The surface this nanobody covers is a patch of short helices and connecting loops, where hydrophobic side chains and exposed backbone lie among charged residues. It belongs to a bacterial helix-turn-helix transcriptional regulator.

Target sequence: MHHEFDILENFGRRVRELRKEQGYSQETFAAQCGLDRTYVGGIERGERNVSLRNIELIAKTLRITISELMEGIEWGARYD

Starting nanobody: EVQLVESGGGLVQAGGSLRLSCVASGIISSTSTLAWYRQPPGNERDWVATINSDYIGYADSVKGRFTVSRDNAKNTLYLQMNSLEPEDTATYYCWDYRRKIWGQGTLVTVSS

Here is the predicted structure of the unmutated complex.
């Protein structure tokens, strides 16, 4: 039986994955996004309902489209 | 054509305060993402603060000392800088994410 995944948790995991792939620490990533580190930490832990404006900042930092950032984040999708 | 013009920089002693302004020649949307960056002498531009309709945030090095705000009626972004330290010496720039433009910068020098 699979657990239901929350969209905030799925998004946070995706952000953490991409950040680590590009070699960013959480601190340097946050600064590059123009977001504070505690806020980014909360995003990655699935604790924040991130606004579209701030999603755009994240995508810009990662140098990907918002569509690419959201890849695999679907209702019922499982990330392990 | 929209331009951003920073002002309010100058020489100040450590512990002092300054308020920077960034005036847009066109209308700044209340939902736009605006930011302050700074470039210390001989270094790259570093993020200082971000403001949009849903968020205000600061770099760890300035949190508690700096406050970003805006006055939409005046098309102006502000940065109130308190408890200034020599490490805050830099040229300060405003950034408009929507228009992807920088201002020309205003120099802040903090002496001990």
């Amino acid at each position: 039986m699979h657990h239901e995944f929350d969209i905030l948790e799925n998004f946070g995991r995706r952000v953490r994955e991409l950040r680590k792939e590009q070699g960013y620490s959480q601190e340097t990533f946050a600064a590059q996004c123009g977001l504070d580190r505690t806020y980014v930490g909360g995003i990655e832990r699935g604790e924040r309902n991130v606004s579209l404006r701030n999603i755009e900042l994240i995508a810009k930092t990662l140098r990907i489209t918002i569509s690419e950032l959201m890849e695999g984040i679907e209702w019922g999708a499982r990330y392990d | 054509e929209v331009q951003l013009v920073e002002s309010g920089g100058g020489l100040v002693q450590a512990g002092g305060s300054l308020r920077l302004s960034c005036v847009a020649s066109g209308i700044i949307s209340s939902t736009s993402t605006l930011a302050w960056y700074r470039q210390p002498p001989g270094n790259e531009r570093d993020w200082v603060a971000t403001i949009n309709s849903d968020y205000i945030g600061y770099a760890d090095s300035v949190k508690g000392r700096f406050t970003v705000s805006r006055d939409n009626a005046k098309n102006t972004l502000y940065l109130q800088m308190n408890s200034l330290e020599p490490e805050d010496t830099a040229t300060y720039y405003c950034w408009d994410y929507r228009r992807k433009i920088w201002g020309q910068g205003t120099l802040v020098t903090v002496s001990s």

Residues are numbered sequentially along each chain, with no antibody numbering scheme. At the outset, the binder's framework residue Trp47 rests on the target's Ala31, Gly34, Leu35 and Asp36. In CDR2, the second binding loop, Thr50, Asn52 and Tyr55 hydrogen-bond to the target's Gly34, Asn54 and Asp36, respectively. Thr33 in CDR1 and Tyr97 in CDR3 both lie against target Leu57.

All structures here are modelled, and every verdict on binding is a prediction drawn from them, with nothing measured. Each candidate is built from and compared with the template, the best design so far.

## Candidate 1

Is binding lost with S32G and S53E? No, a gain is predicted. In CDR2, Ser53 has no lasting contact, whereas glutamate forms a salt bridge with target Arg53. Binder position 32 only brushes that arginine before and after, and binder Thr31 gives up a hydrogen bond to it. The new charge pair is a plausible cause, although neither replacement is tested alone. Both enter the template.

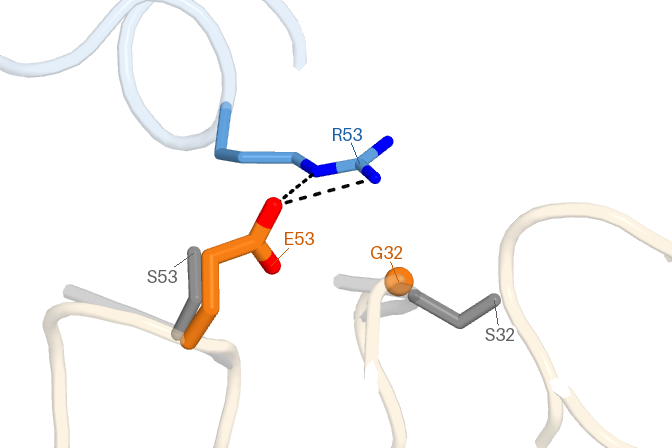
S53E and S32G beside target Arg53, with old side chains in gray, new ones in orange and target residues in blue. Dashes in these pictures mark polar contacts in a single prediction; only those that persist from model to model count as bonds in the text.

## Candidate 2

Gain, loss or no change from T31S, I56L and Y97P? A predicted loss, so the template stays. Binder Ser31 hydrogen-bonds to target Arg53, position 56 remains out of contact, and Pro97 still meets target Leu57. However, the binder's Glu53 and Asp60 lose their salt bridges to target Arg53 and Arg37, which may outweigh the added hydrogen bonds.

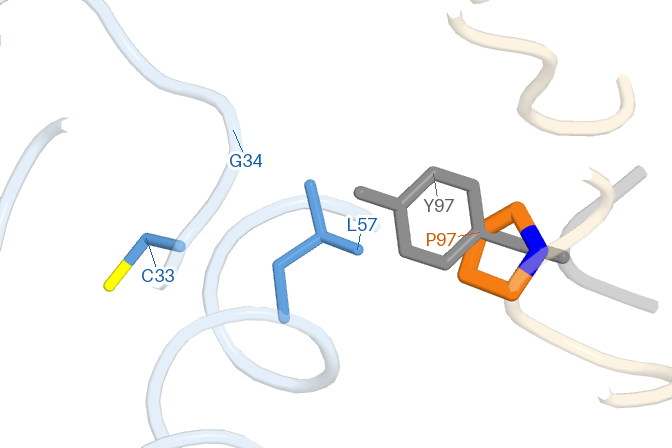
Y97P with target Cys33, Gly34 and Leu57.

## Candidate 3

Are T31D, G32D and Y97F together favourable or unfavourable for binding? Unfavourable, as modelled, and they are dropped. Both CDR1 aspartates turn glancing contacts into salt bridges with target Arg53, but binder Glu53 loses its own. Three acids may simply be competing for one arginine. Binder Phe97 lies against target Leu57, as tyrosine does.

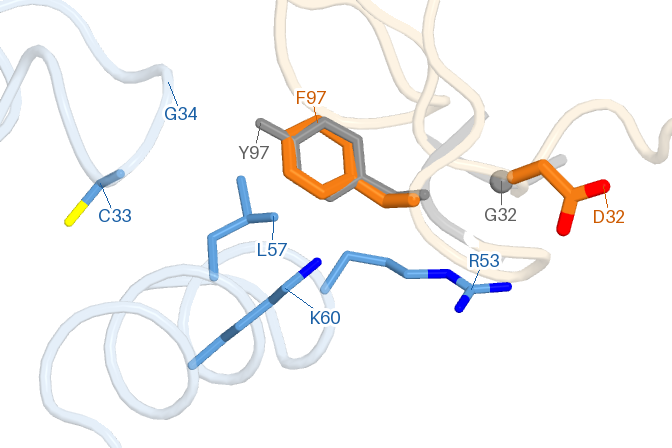
Y97F and G32D with target Arg53, Leu57 and Lys60.

## Candidate 4

Is the variant with D54E, Y97W and K100E going to bind worse? No, it is expected to bind better. In CDR3, the larger Trp97 extends its packing from target Leu57 to Cys33 and Lys60, and adds a backbone hydrogen bond with that lysine. Reversing the charge at binder position 100 gives a previously unengaged residue a salt bridge to the same lysine. Binder Glu54 sits on target Ser51, as aspartate does. Broader packing and matched charges probably both help, and all three replacements are kept.

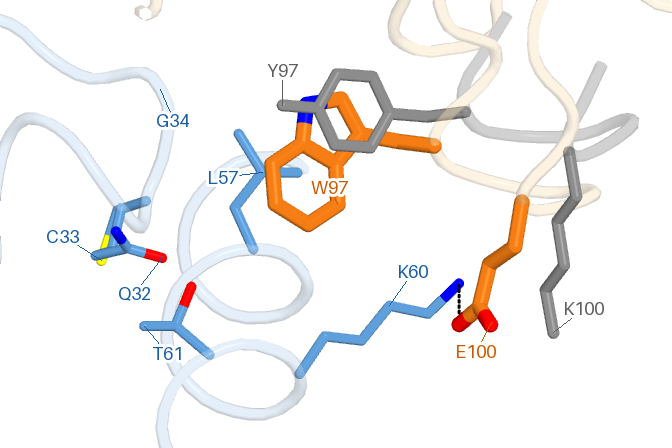
Y97W and K100E with target Cys33, Leu57 and Lys60.

## Candidate 5

If T31S, E53S and W97Y were the only differences from the template, would binding remain the same? No, it is predicted to decrease, so none is kept. Binder Ser31 preserves threonine's hydrogen bonds to target Arg53, but Ser53 cannot supply the salt bridge. The smaller Tyr97 also stops packing against target Cys33 and Lys60.

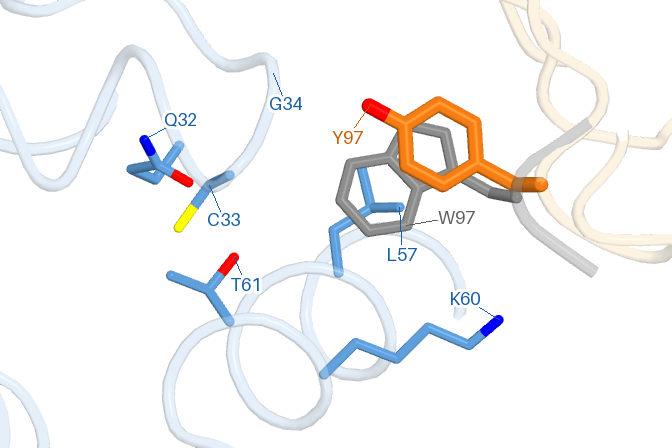
W97Y with target Cys33, Leu57 and Lys60.

## Candidate 6

How does the variant with T33P, Y55L and Y58W stack up against the template? Far behind in predicted binding, and it is discarded. No reliable pose emerges, so its contacts are unknown. In the template, Thr33 touches target Leu57 and Tyr58 grazes target Asp36, while Tyr55 hydrogen-bonds to that aspartate and nestles against target Leu35, Tyr39 and Asn54. Leucine lacks tyrosine's ring and hydroxyl, which may explain part of the drop.

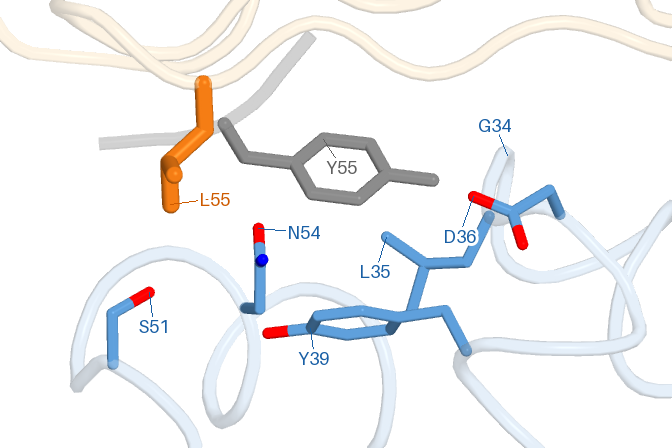
Y55L laid onto the template's pose, near target Leu35, Asp36, Tyr39 and Asn54.

## Candidate 7

Is binding lost with T31Q and G57I? Yes, predicted binding declines sharply, and the template stands. The binder can no longer be placed with confidence. Its Gly57 sits at the edge of target Asp36, where a branched side chain might crowd the interface, and replacing Thr31 may disturb hydrogen bonds to target Arg53.

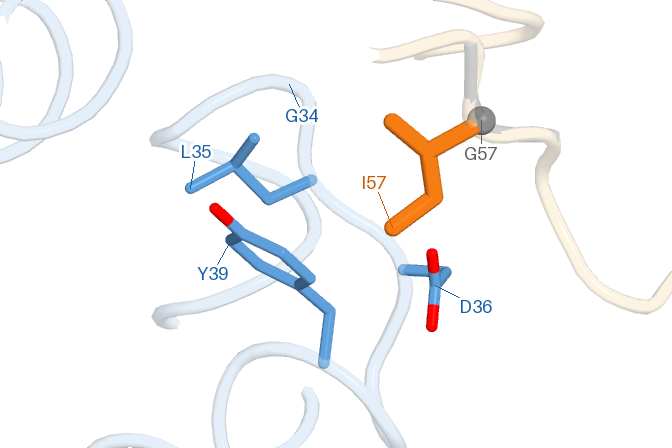
G57I laid onto the template's pose, near target Leu35, Asp36 and Tyr39.

## Candidate 8

Gain, loss or no change from T33M, Y55E and W97Y? A large computed loss, with no dependable pose, so nothing carries forward. Glutamate at binder position 55 would remove a ring and bring negative charge near target Asp36. The other two replacements resize side chains that rest on target Leu57. Any of them could contribute.

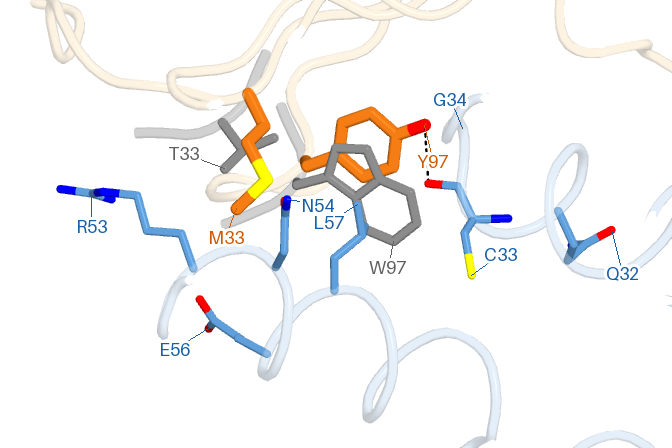
W97Y and T33M with target Cys33, Arg53 and Leu57.

## Candidate 9

Is the pairing of G32D and W97F favourable or unfavourable? The prediction is unfavourable, and the template is unchanged. Binder Asp32 again gains a salt bridge to target Arg53 while Glu53 loses one. Binder Phe97 reaches target Cys33 and Leu57 but lacks tryptophan's packing against target Lys60, suggesting that ring size matters.

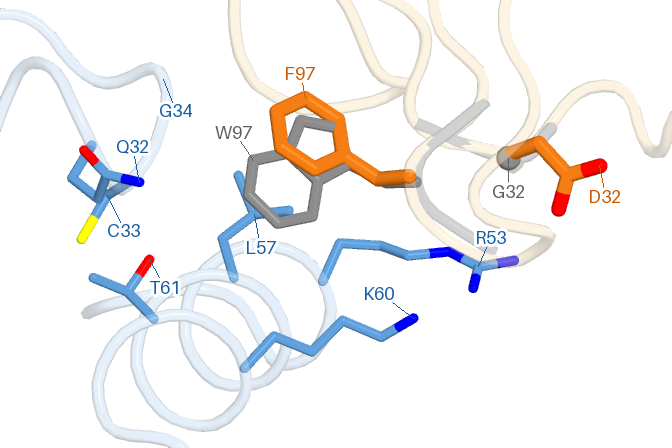
W97F and G32D with target Cys33, Arg53, Leu57 and Lys60.

## Candidate 10

Will the variant with T31I and R98G bind worse? No, better, according to the prediction. In CDR3, Arg98 only skims target Lys60, whereas Gly98 makes a backbone hydrogen bond with it, and binder Glu100 now packs against it too. Removing a positive charge beside the lysine may let the loop settle closer. Binder Ile31 forfeits threonine's hydrogen bonds to target Arg53, and Glu54 leaves target Ser51, so those contacts appear dispensable. Both replacements join the template.

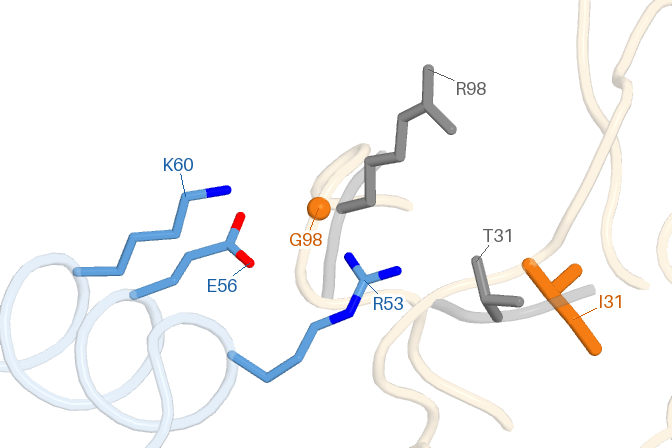
R98G and T31I with target Arg53, Glu56 and Lys60.

## Candidate 11

With only T50V, E53S and G98W changed, would binding remain the same? No, it is expected to fall steeply, and the candidate is set aside. Without a trustworthy pose, the reasons are conjecture. Valine lacks the hydroxyl that binder Thr50 offers the backbone of target Gly34, serine cannot form a salt bridge with target Arg53, and tryptophan adds bulk beside target Lys60.

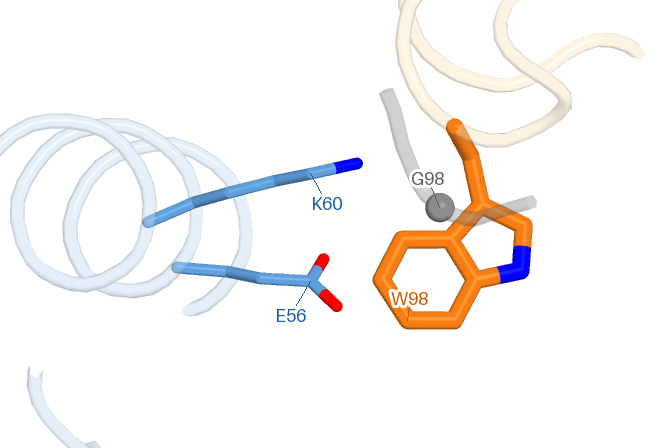
G98W with target Glu56 and Lys60.

## Candidate 12

How does the variant with Y55M, G57K and G98R compare with the template? It trails far behind in modelled binding and is not kept. Binder Lys57 gains a salt bridge to target Asp36 and leans on target Tyr39, while Arg98 retains the backbone bond to target Lys60. Of tyrosine's contacts, however, Met55 keeps only target Leu35. The new charge pair apparently cannot make up for that network.

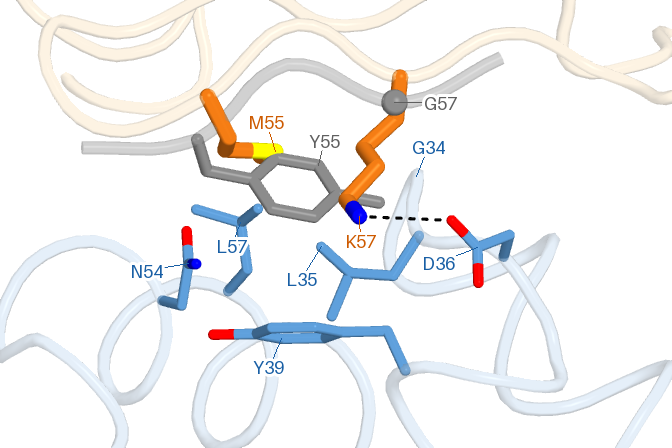
Y55M and G57K with target Leu35, Asp36, Tyr39 and Asn54.

## Candidate 13

Is binding lost with T50K and Y55V? Yes, the predicted decline is large, so the template holds. The model finds no convincing placement. A long, charged lysine probably fits poorly where binder Thr50 meets the backbone of target Gly34, and valine has neither the reach nor the hydroxyl of binder Tyr55.

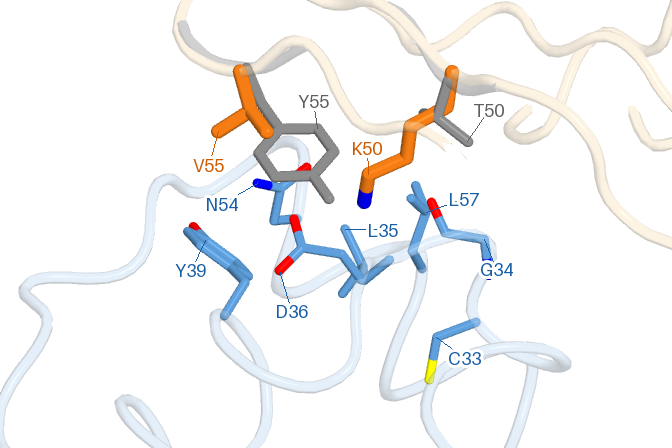
Y55V and T50K laid onto the template's pose, near target Gly34, Leu35, Asp36 and Tyr39.

## Candidate 14

Gain, loss or no change from E53S, W97Y and E100K? A heavy predicted loss, and all three are dropped. Binder Ser53 offers target Arg53 a hydrogen bond in place of a salt bridge, and Tyr97 packs only against target Leu57. Lysine at binder position 100 loses contact with target Lys60, plausibly through repulsion, and binder Gly98 loses its bond to that residue as well.

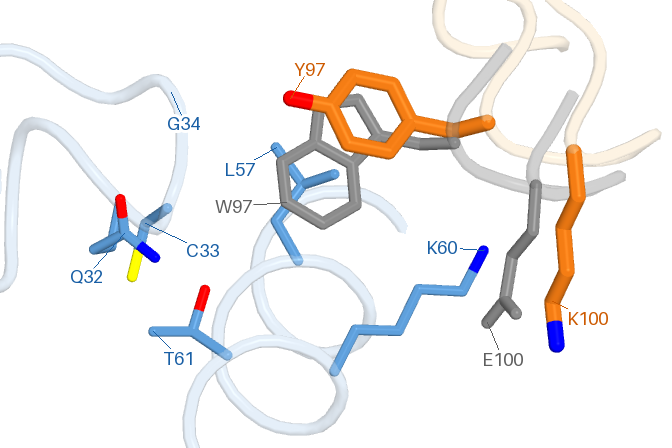
W97Y and E100K with target Cys33, Leu57 and Lys60.

## Candidate 15

Are I31F, T33N and G98I favourable or unfavourable? Strongly unfavourable in the prediction, so they go no further. Binder Asn33 stays on target Leu57 and adds hydrogen bonds to the target's Glu56 and Arg53 backbone. Yet binder Phe31 has no lasting contact, and target Lys60 loses both the backbone bond from position 98 and packing from Glu100. A looser CDR3 may cost more than the new bonds return.

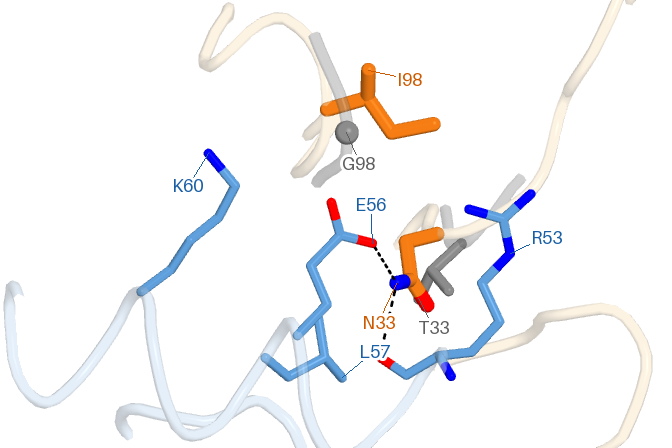
T33N and G98I with target Arg53, Glu56, Leu57 and Lys60.

## Candidate 16

Is the variant with I31Q and T33L going to bind worse? Yes, much worse by prediction, and the template remains. Binder Gln31 still grazes target Arg53, and Leu33 still meets target Leu57, so the local contacts do not explain the drop. Farther off, target Lys60 loses the binder's Gly98 hydrogen bond and Glu100 packing, hinting at an indirect shift in CDR3.

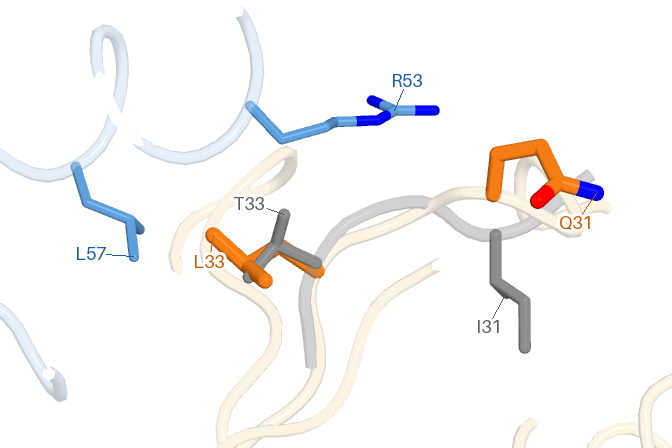
T33L and I31Q with target Arg53 and Leu57.

## What this target wants

Candidate 10 is the best design overall, with far better predicted binding than the start. It carries T31I, S32G, S53E, D54E, Y97W, R98G and K100E.

Final sequence: EVQLVESGGGLVQAGGSLRLSCVASGIISSIGTLAWYRQPPGNERDWVATINEEYIGYADSVKGRFTVSRDNAKNTLYLQMNSLEPEDTATYYCWDWGREIWGQGTLVTVSS

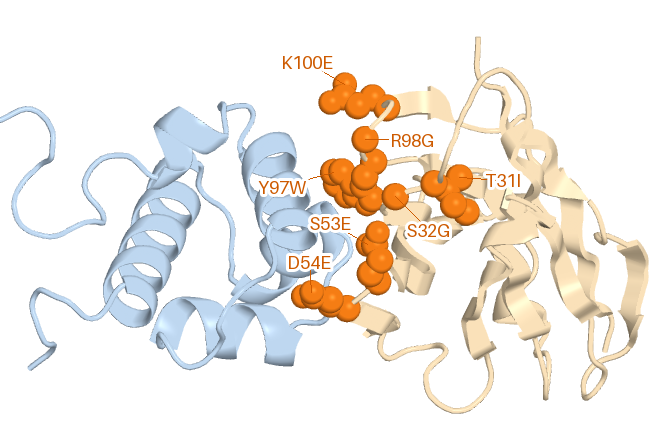
The final complex, with the target in pale blue, the binder in pale orange and side chains that differ from the start as orange spheres.

The predictions favour a binder with large aromatic anchors: Trp47 on the target's loop around Gly34, Tyr55 combining packing with hydrogen bonds to target Asp36, and Trp97 spanning target Cys33, Leu57 and Lys60. The binder's small polar Thr50 and Asn52 hydrogen-bond to target Gly34 and Asn54. The target's Arg53 and Lys60 each suit an acidic partner, here Glu53 and Glu100, alongside a compact Thr33 and a glycine at 98.

They disfavour replacing binder Tyr55, Thr50 or Thr33, shrinking Trp97, enlarging Gly57 or Gly98, crowding extra acids around target Arg53, and putting positive charge near target Lys60. Because the replacements always come in groups, each of these preferences is an inference about its share of the result.